# Minibinder design against a Gemmatimonadota transporter-associated domain

The target is a transporter-associated domain-containing protein from Gemmatimonadota, possibly a single domain of it.

Target sequence: MVGQIYDEYDRPSGDSRPTPPAGTAPVITGSTPIREVNVAFGLELDEQDYTTIGGFLFGALGRLPKPGDQVAVKGALFEIVEMEGRRVGAVRVVRRAATGSEA

Starting binder: SIKIDEDLFKNGEPEAVVRLFNDLINSGKASPREIYEAFLEARKIAEENKDIRDVLELLEDGMMGKIKRLIKEEDQ

Predicted structure:
Amino acid sequence: MVGQIYDEYDRPSGDSRPTPPAGTAPVITGSTPIREVNVAFGLELDEQDYTTIGGFLFGALGRLPKPGDQVAVKGALFEIVEMEGRRVGAVRVVRRAATGSEA
Amino acid sequence: SIKIDEDLFKNGEPEAVVRLFNDLINSGKASPREIYEAFLEARKIAEENKDIRDVLELLEDGMMGKIKRLIKEEDQ
Repeated sequence: MVGQIYDEYDRPSGDSRPTPPAGTAPVITGSTPIREVNVAFGLELDEQDYTTIGGFLFGALGRLPKPGDQVAVKGALFEIVEMEGRRVGAVRVVRRAATGSEA
Repeated sequence: SIKIDEDLFKNGEPEAVVRLFNDLINSGKASPREIYEAFLEARKIAEENKDIRDVLELLEDGMMGKIKRLIKEEDQ
């Protein structure tokens, strides 16, 4: 039974959507080298112009980052979870199917 | 060359510093070398302002990466 209004599917006190809870998406530090992000998440972020994922997100935003800011790329959505001063401290990585099915 | 507003880097707002360099980089009106020279000058001027120093460090890790690569290619 799909789309029930208040059974086990309705998740009345939890996340009612099929998206993973915020706590299950990987969180990395803003100091993580872009090379490591590309390998870990199968991405093709520019490794020559930016040193860290925090620097990449800063450049992509074109302004000082804030918690809740999001940057979408091919294959992922980055959400800034926490600032360390004005530097990006923690980044949530929501992986997406890049160009096809996950199979 | 790029005129530096010293008051911006001594007493200004961090967001205004970021906007200055974002605009310089994206405008296409200044060369990579001119932009980087302005960045280095800003670092000297902001030496005693921690908030601005921290922002300039962010710029180096972020927006200035492309600029530094372009300068290296020119200096070959």

All structures and effects on binding described here are computed, not measured, and may be mistaken.

## Variant 1: Val55 to Leu

Changing the binder's Val55 to Leu ranks lower than the starting design, which remains the baseline. Val55 sits in helix 4 and only grazes the target's loop residues Leu64 and Arg86. With Leu, no reliable binding pose emerges. The longer side chain may not fit, but there are no new contacts to confirm this.

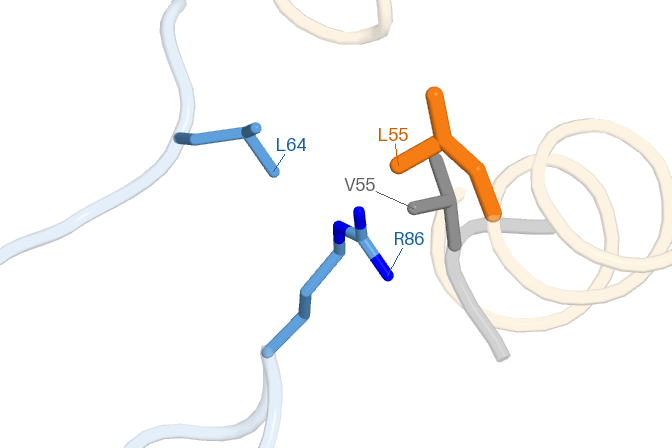
Val55 to Leu near the target's Leu64 and Arg86, with the old side chain in gray, the new one in orange and target residues in blue. Only one of the repeated predictions is pictured each time, with dashes for its possible hydrogen bonds; the description keeps to bonds found in a majority of the models.

## Variant 2: Gly65 to Pro

Pro in place of the binder's Gly65 is predicted to strengthen binding. The glycine, in helix 4, hardly reaches the target's loop residue Asp49, whereas the proline ring rests against it. Proline often disturbs a helix, but here the added surface and a stiffer backbone may outweigh that cost. This variant becomes the baseline.

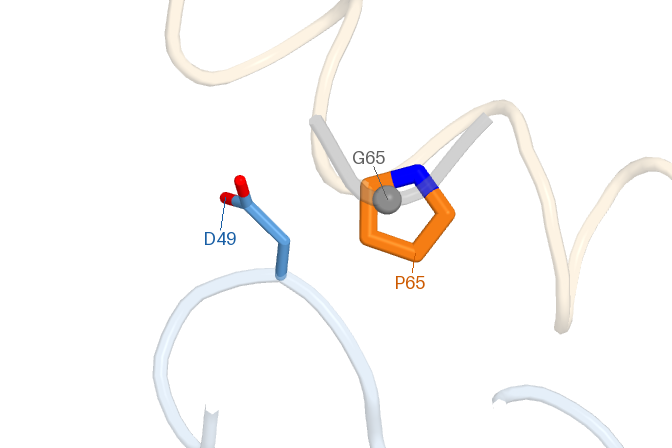
Gly65 to Pro beside the target's Asp49.

## Variant 3: Leu59 to Pro, Asp61 to Ala and Pro65 to Glu

Together, these helix 4 edits rank far lower than the baseline. Beforehand, the binder's Leu59 lies against the target's Phe58, Asp61 forms a salt bridge with the target's Arg87, and Pro65 meets the target's Asp49. The variant cannot be placed on the target with confidence.

Each edit has a plausible cost: Pro59 could kink the helix, Ala61 cannot form a salt bridge, and Glu65 brings a negative charge toward Asp49. Their effects cannot be separated, and none is kept.

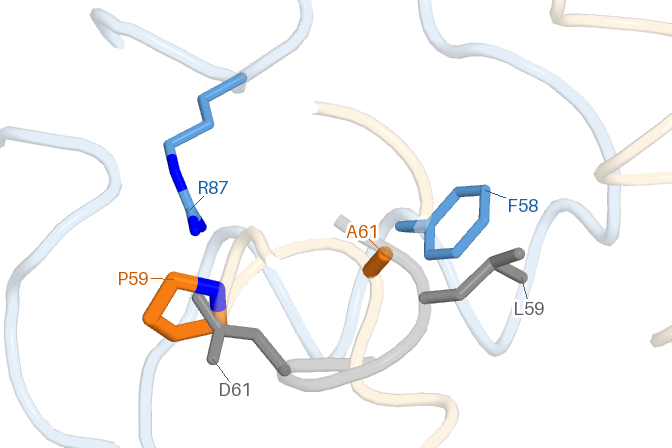
Leu59 to Pro and Asp61 to Ala near the target's Phe58 and Arg87, with the variant overlaid on the baseline's pose.

## Variant 4: Glu15 to Asn

Replacing the binder's Glu15 with Asn is predicted to weaken binding greatly, so Glu stays. From helix 2, Glu15 leans on the target's Leu64, while the Asn variant has no dependable pose. Glutamate's nonpolar stem can cover a leucine, and the shorter Asn may fall short of it. Asn also removes a charge and is less suited to a helix, so reach is only one possible cause.

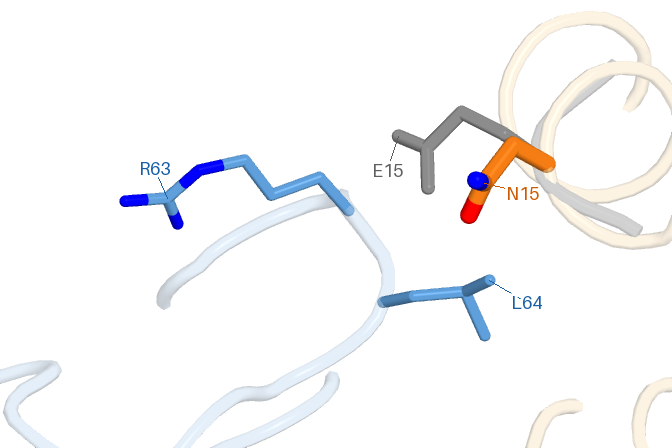
Glu15 to Asn near the target's Arg63 and Leu64, with the variant overlaid on the baseline's pose.

## Variant 5: Lys66 to Arg

With Arg for the binder's Lys66, the design ranks about level with the baseline. Lys66, in helix 4, lies against the target's Asp49, and Arg only brushes it. Keeping a positive charge near this acidic residue may make up for the looser contact. The baseline retains Lys.

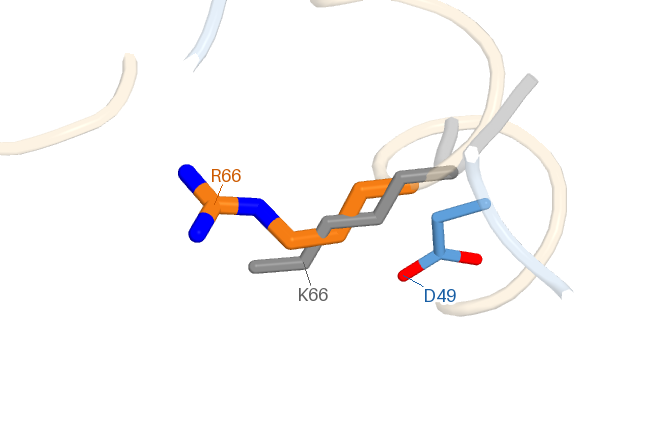
Lys66 to Arg beside the target's Asp49.

## Variant 6: Glu15 to Asp, Val18 to Ala and Leu58 to Asp

This combination of binder edits ranks far lower and is discarded. In the baseline, Glu15 touches the target's Leu64, and Val18, also in helix 2, covers the target's Phe58, Arg63 and Leu64. The binder's Leu58, in helix 4, fits against the target's Phe58 and Arg87.

No credible pose remains after the edits. They shorten the helix 2 side chains and put a charge beside an aromatic ring, which probably spoils the cover over a hydrophobic patch. No single edit can be blamed.

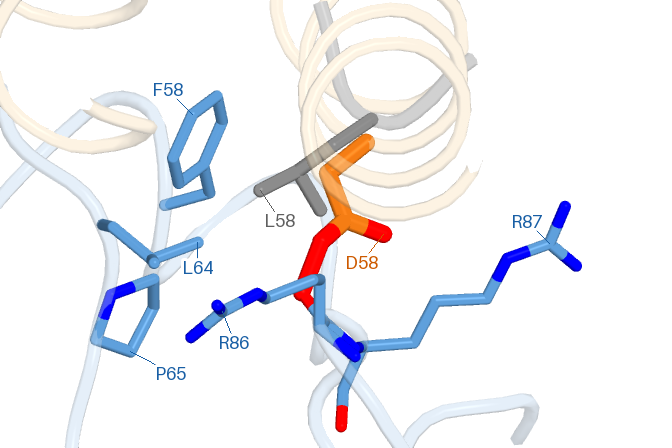
The binder's Leu58 to Asp edit among the target's Phe58, Leu64, Pro65, Arg86 and Arg87.

## Variant 7: Glu47 to Arg, Glu57 to Asp and Leu59 to Ile

The variant with these binder edits ranks higher, and all three enter the baseline. Position 47 lies in a loop and makes no lasting contact with the target as either Glu or Arg. In helix 4, Asp57 skims the target's Arg87 as Glu57 does, and Ile59 keeps Leu59's contact with the target's Phe58.

The contacts therefore do not explain the gain. A less negative binder or a subtly different fit against Phe58 could contribute, but no edit is tested alone.

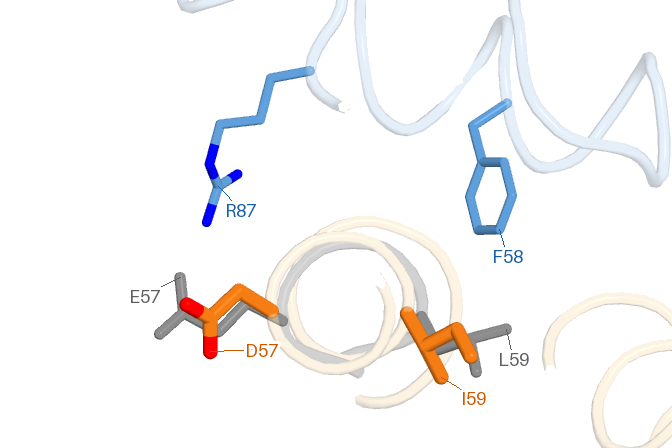
Leu59 to Ile and Glu57 to Asp near the target's Phe58 and Arg87.

## Variant 8: Lys66 to Arg

On the updated baseline, changing the binder's Lys66 to Arg is predicted to weaken binding, and Lys is retained. Both side chains sit against the target's Asp49, so the differences lie elsewhere. The binder's Leu58 gains contact with the target's Pro65, while in helix 2 Val18 loses the target's Arg63 and Asn22 loses the target's Gly62.

This suggests a small shift in how the binder sits. The same edit is neutral in variant 5, so its effect appears to depend on the surrounding sequence.

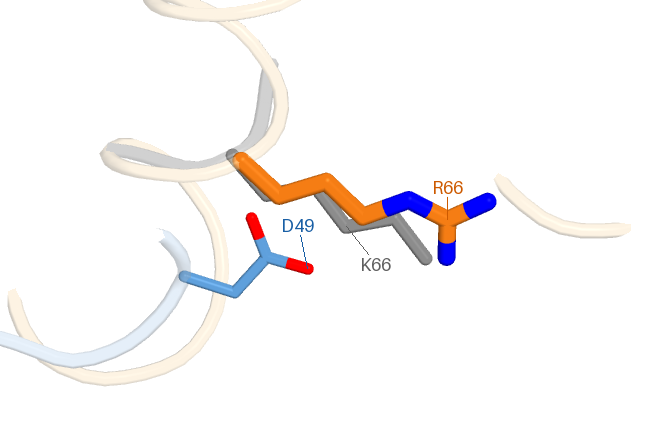
Lys66 to Arg and the target's Asp49.

## Variant 9: Lys66 to Tyr

Tyr at the binder's position 66 ranks far lower than Lys and is not adopted. Where Lys meets the target's Asp49, the Tyr variant yields no trustworthy pose. A rigid, uncharged ring probably suits this acidic spot poorly. That fits the milder results with Arg, which stays flexible and positive.

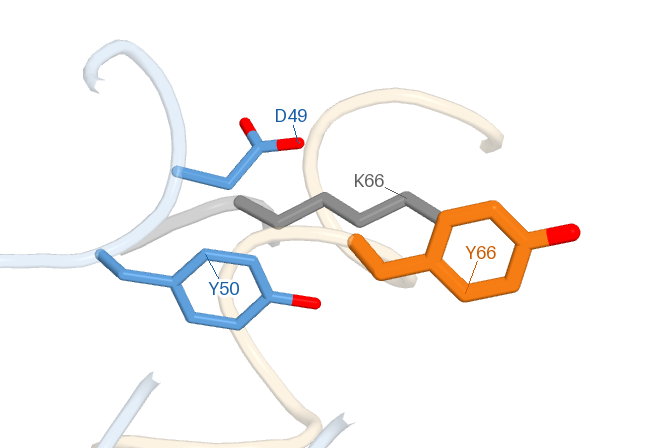
Lys66 to Tyr near the target's Asp49 and Tyr50.

## Variant 10: Asp54 to Glu

Lengthening the binder's Asp54 to Glu leaves predicted binding essentially unchanged. Asp54, in helix 4, presses against the target's Arg86. Glu makes only glancing contact, and the binder's neighboring Val55 loses touch with the target's Leu64. The preserved negative charge near Arg86 may be why these losses matter little. Asp stays in the baseline.

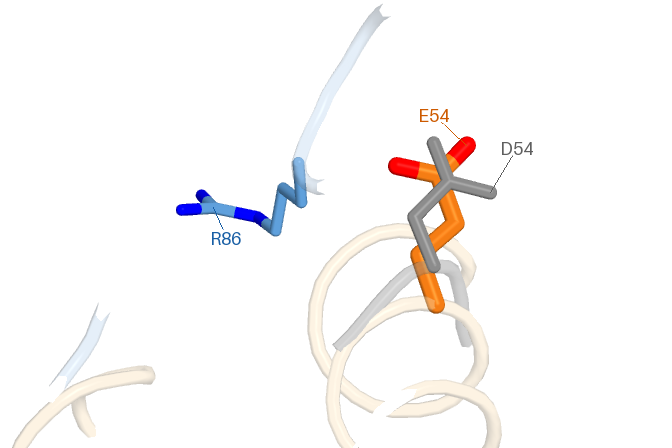
Asp54 to Glu beside the target's Arg86.

## Variant 11: Leu58 to Phe

Exchanging the binder's Leu58 for Phe is predicted to weaken binding sharply. The leucine nestles against the target's Phe58, on a helix, and Arg87, on a strand. With Phe, the complex has no convincing arrangement. Both residues are hydrophobic, so the likely problem is the ring's size and shape in a confined space. Leu is kept.

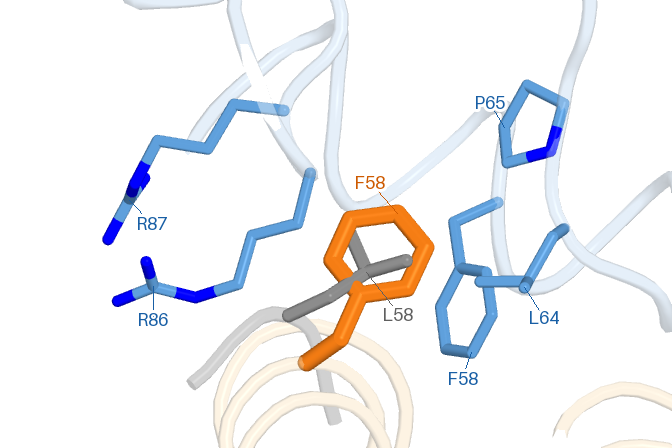
The binder's Leu58 to Phe edit amid the target's Phe58, Leu64, Pro65, Arg86 and Arg87.

## Variant 12: Gly62 to Leu

Putting Leu at the binder's Gly62 ranks lower, leaving the baseline unchanged. This helix 4 glycine lightly touches the target's Tyr50, Gly55 and Phe58. Leu62 settles against Phe58, but the binder's Ile59 loses its own contact with that ring.

The binder's Asp61 also gains packing with the target's Arg87, and Lys66 forms a salt bridge with the target's Asp49, without rescuing the variant. Glycine may be useful because it lets the helix approach the target closely.

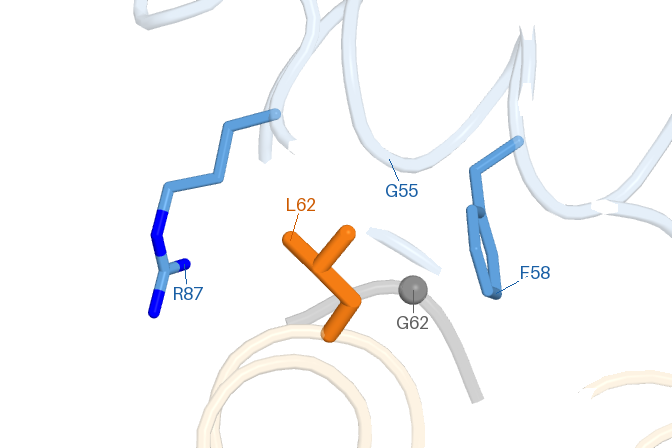
Gly62 to Leu near the target's Gly55, Phe58 and Arg87.

## Variant 13: Arg69 to Met

Predicted binding weakens when the binder's Arg69 becomes Met. From helix 4, Arg69 lies along the target's Gln48 and forms a salt bridge with its Asp49. Met holds no steady contact with the target. The binder's Lys66 also lets go of Asp49, although its Pro65 picks up the target's Tyr50. The positive charge probably helps secure this part of the helix to the acidic loop, and Arg is retained.

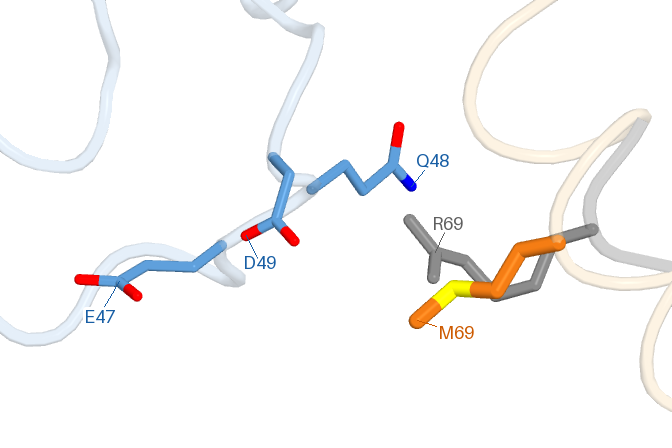
Arg69 to Met near the target's Glu47, Gln48 and Asp49.

## Variant 14: Glu60 to Arg

Switching the binder's Glu60 to Arg ranks far higher and sets a new baseline. Glu60, in helix 4, has no stable target contact, and Arg only just reaches the target's Thr51.

The larger changes occur elsewhere on the binder. Asp51 now packs against the target's Arg86, while Asp54 hydrogen-bonds to the Arg86 backbone and meets Arg87. Meanwhile, Asn22 loses the target's Gly62, and Asp61 loses its salt bridge with Arg87. The benefit seems indirect: reversing a charge in this acidic stretch may ease repulsion and let the helix settle differently.

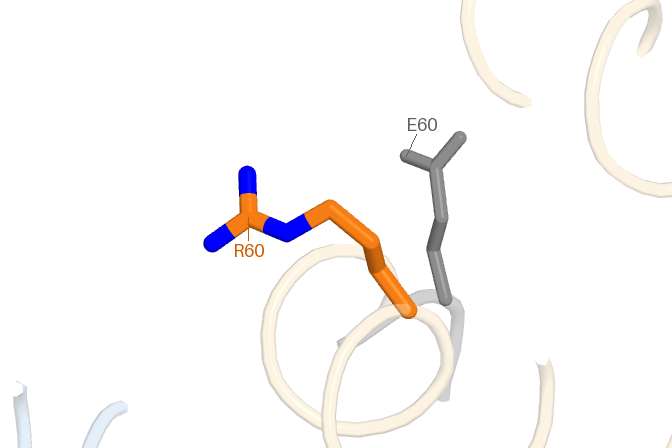
Glu60 to Arg, with no target residue close enough to be drawn.

## Variant 15: Pro65 to Gln

The binder's Pro65 to Gln edit is predicted to weaken binding, so Pro stays. Pro65 rests on the target's Asp49 and Tyr50. Gln keeps those contacts and adds hydrogen bonds to the target's Asp49 backbone and Thr51.

Elsewhere, the binder's Leu58 gains the target's Arg86, and Asp61 regains its salt bridge with Arg87. However, the contacts that Asp51 and Asp54 gain in variant 14 disappear. Proline may support a helix geometry that is worth more than the added local hydrogen bonds.

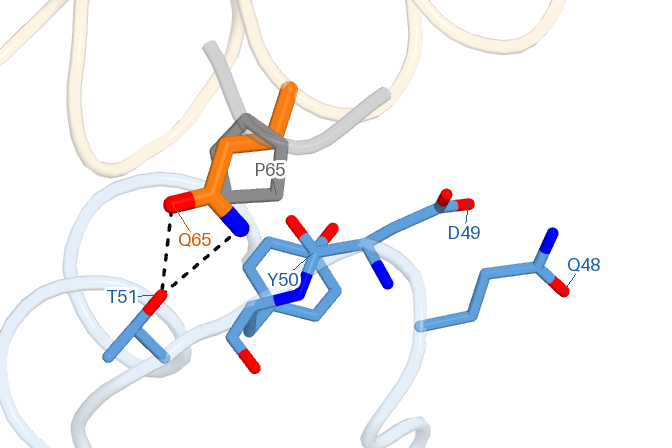
Pro65 to Gln beside the target's Gln48, Asp49, Tyr50 and Thr51.

## Variant 16: Gly62 to Gln

With Gln replacing the binder's Gly62, the design ranks far lower, and the edit is dropped. The glycine grazes the target's Asp49, Tyr50, Gly55 and Phe58, while Gln packs against Phe58.

The binder's Asn22 regains the target's Gly62, its Leu58 meets the target's Arg86, and Asp61 pairs with Arg87. Yet Asp51 and Asp54 lose their packing on Arg86, along with Asp54's backbone hydrogen bond. As with Leu, a large side chain here seems to displace the helix, and a polar group beside Phe58 may add to the cost.

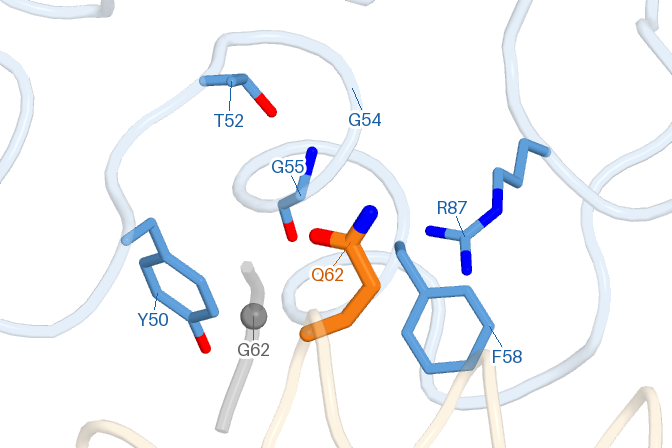
Gly62 to Gln among the target's Tyr50, Thr52, Gly54, Gly55, Phe58 and Arg87.

## The final design

Variant 14 is the best overall, ranking far higher than the start, with a confidently predicted interface. It carries Glu47 to Arg, Glu57 to Asp, Leu59 to Ile, Glu60 to Arg and Gly65 to Pro.

Final binder: SIKIDEDLFKNGEPEAVVRLFNDLINSGKASPREIYEAFLEARKIARENKDIRDVLDLIRDGMMPKIKRLIKEEDQ

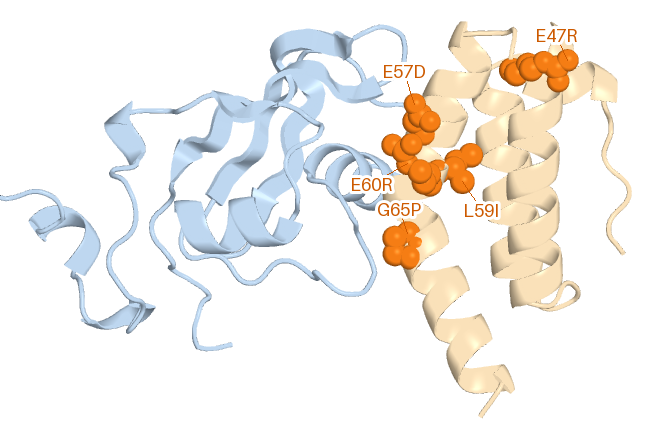
The final complex, with the target in pale blue, the binder in pale orange and side chains that differ from the start as orange spheres.

## What the predictions favor on this target

The predictions favor aliphatic side chains over the target's Phe58 and Leu64. The binder's Val18, Leu58, Ile59 and Met63 cover Phe58, while Glu15, Val18 and Val55 meet Leu64.

Complementary charges flank this patch. The binder's Asp51 and Asp57 form salt bridges with the target's Arg86 and Arg87 respectively, Asp54 hydrogen-bonds to the Arg86 backbone, and Pro14 rests against Arg86. At the target's Gln48 to Thr52 loop, the binder's Asp61 hydrogen-bonds with Thr51 and Thr52, and Pro65 lies against Asp49 and Tyr50. Positive side chains suit the area around Asp49, with Lys preferred at binder position 66 and Arg at 69. Arg is also favored at 60, despite little direct contact.

The predictions argue against enlarging the binder's Val55, Leu58 or Gly62, replacing Glu15 with Asn, or removing the charge at 66 or 69. They also caution against new local contacts that come at the expense of Asp51 and Asp54's hold on the target's Arg86.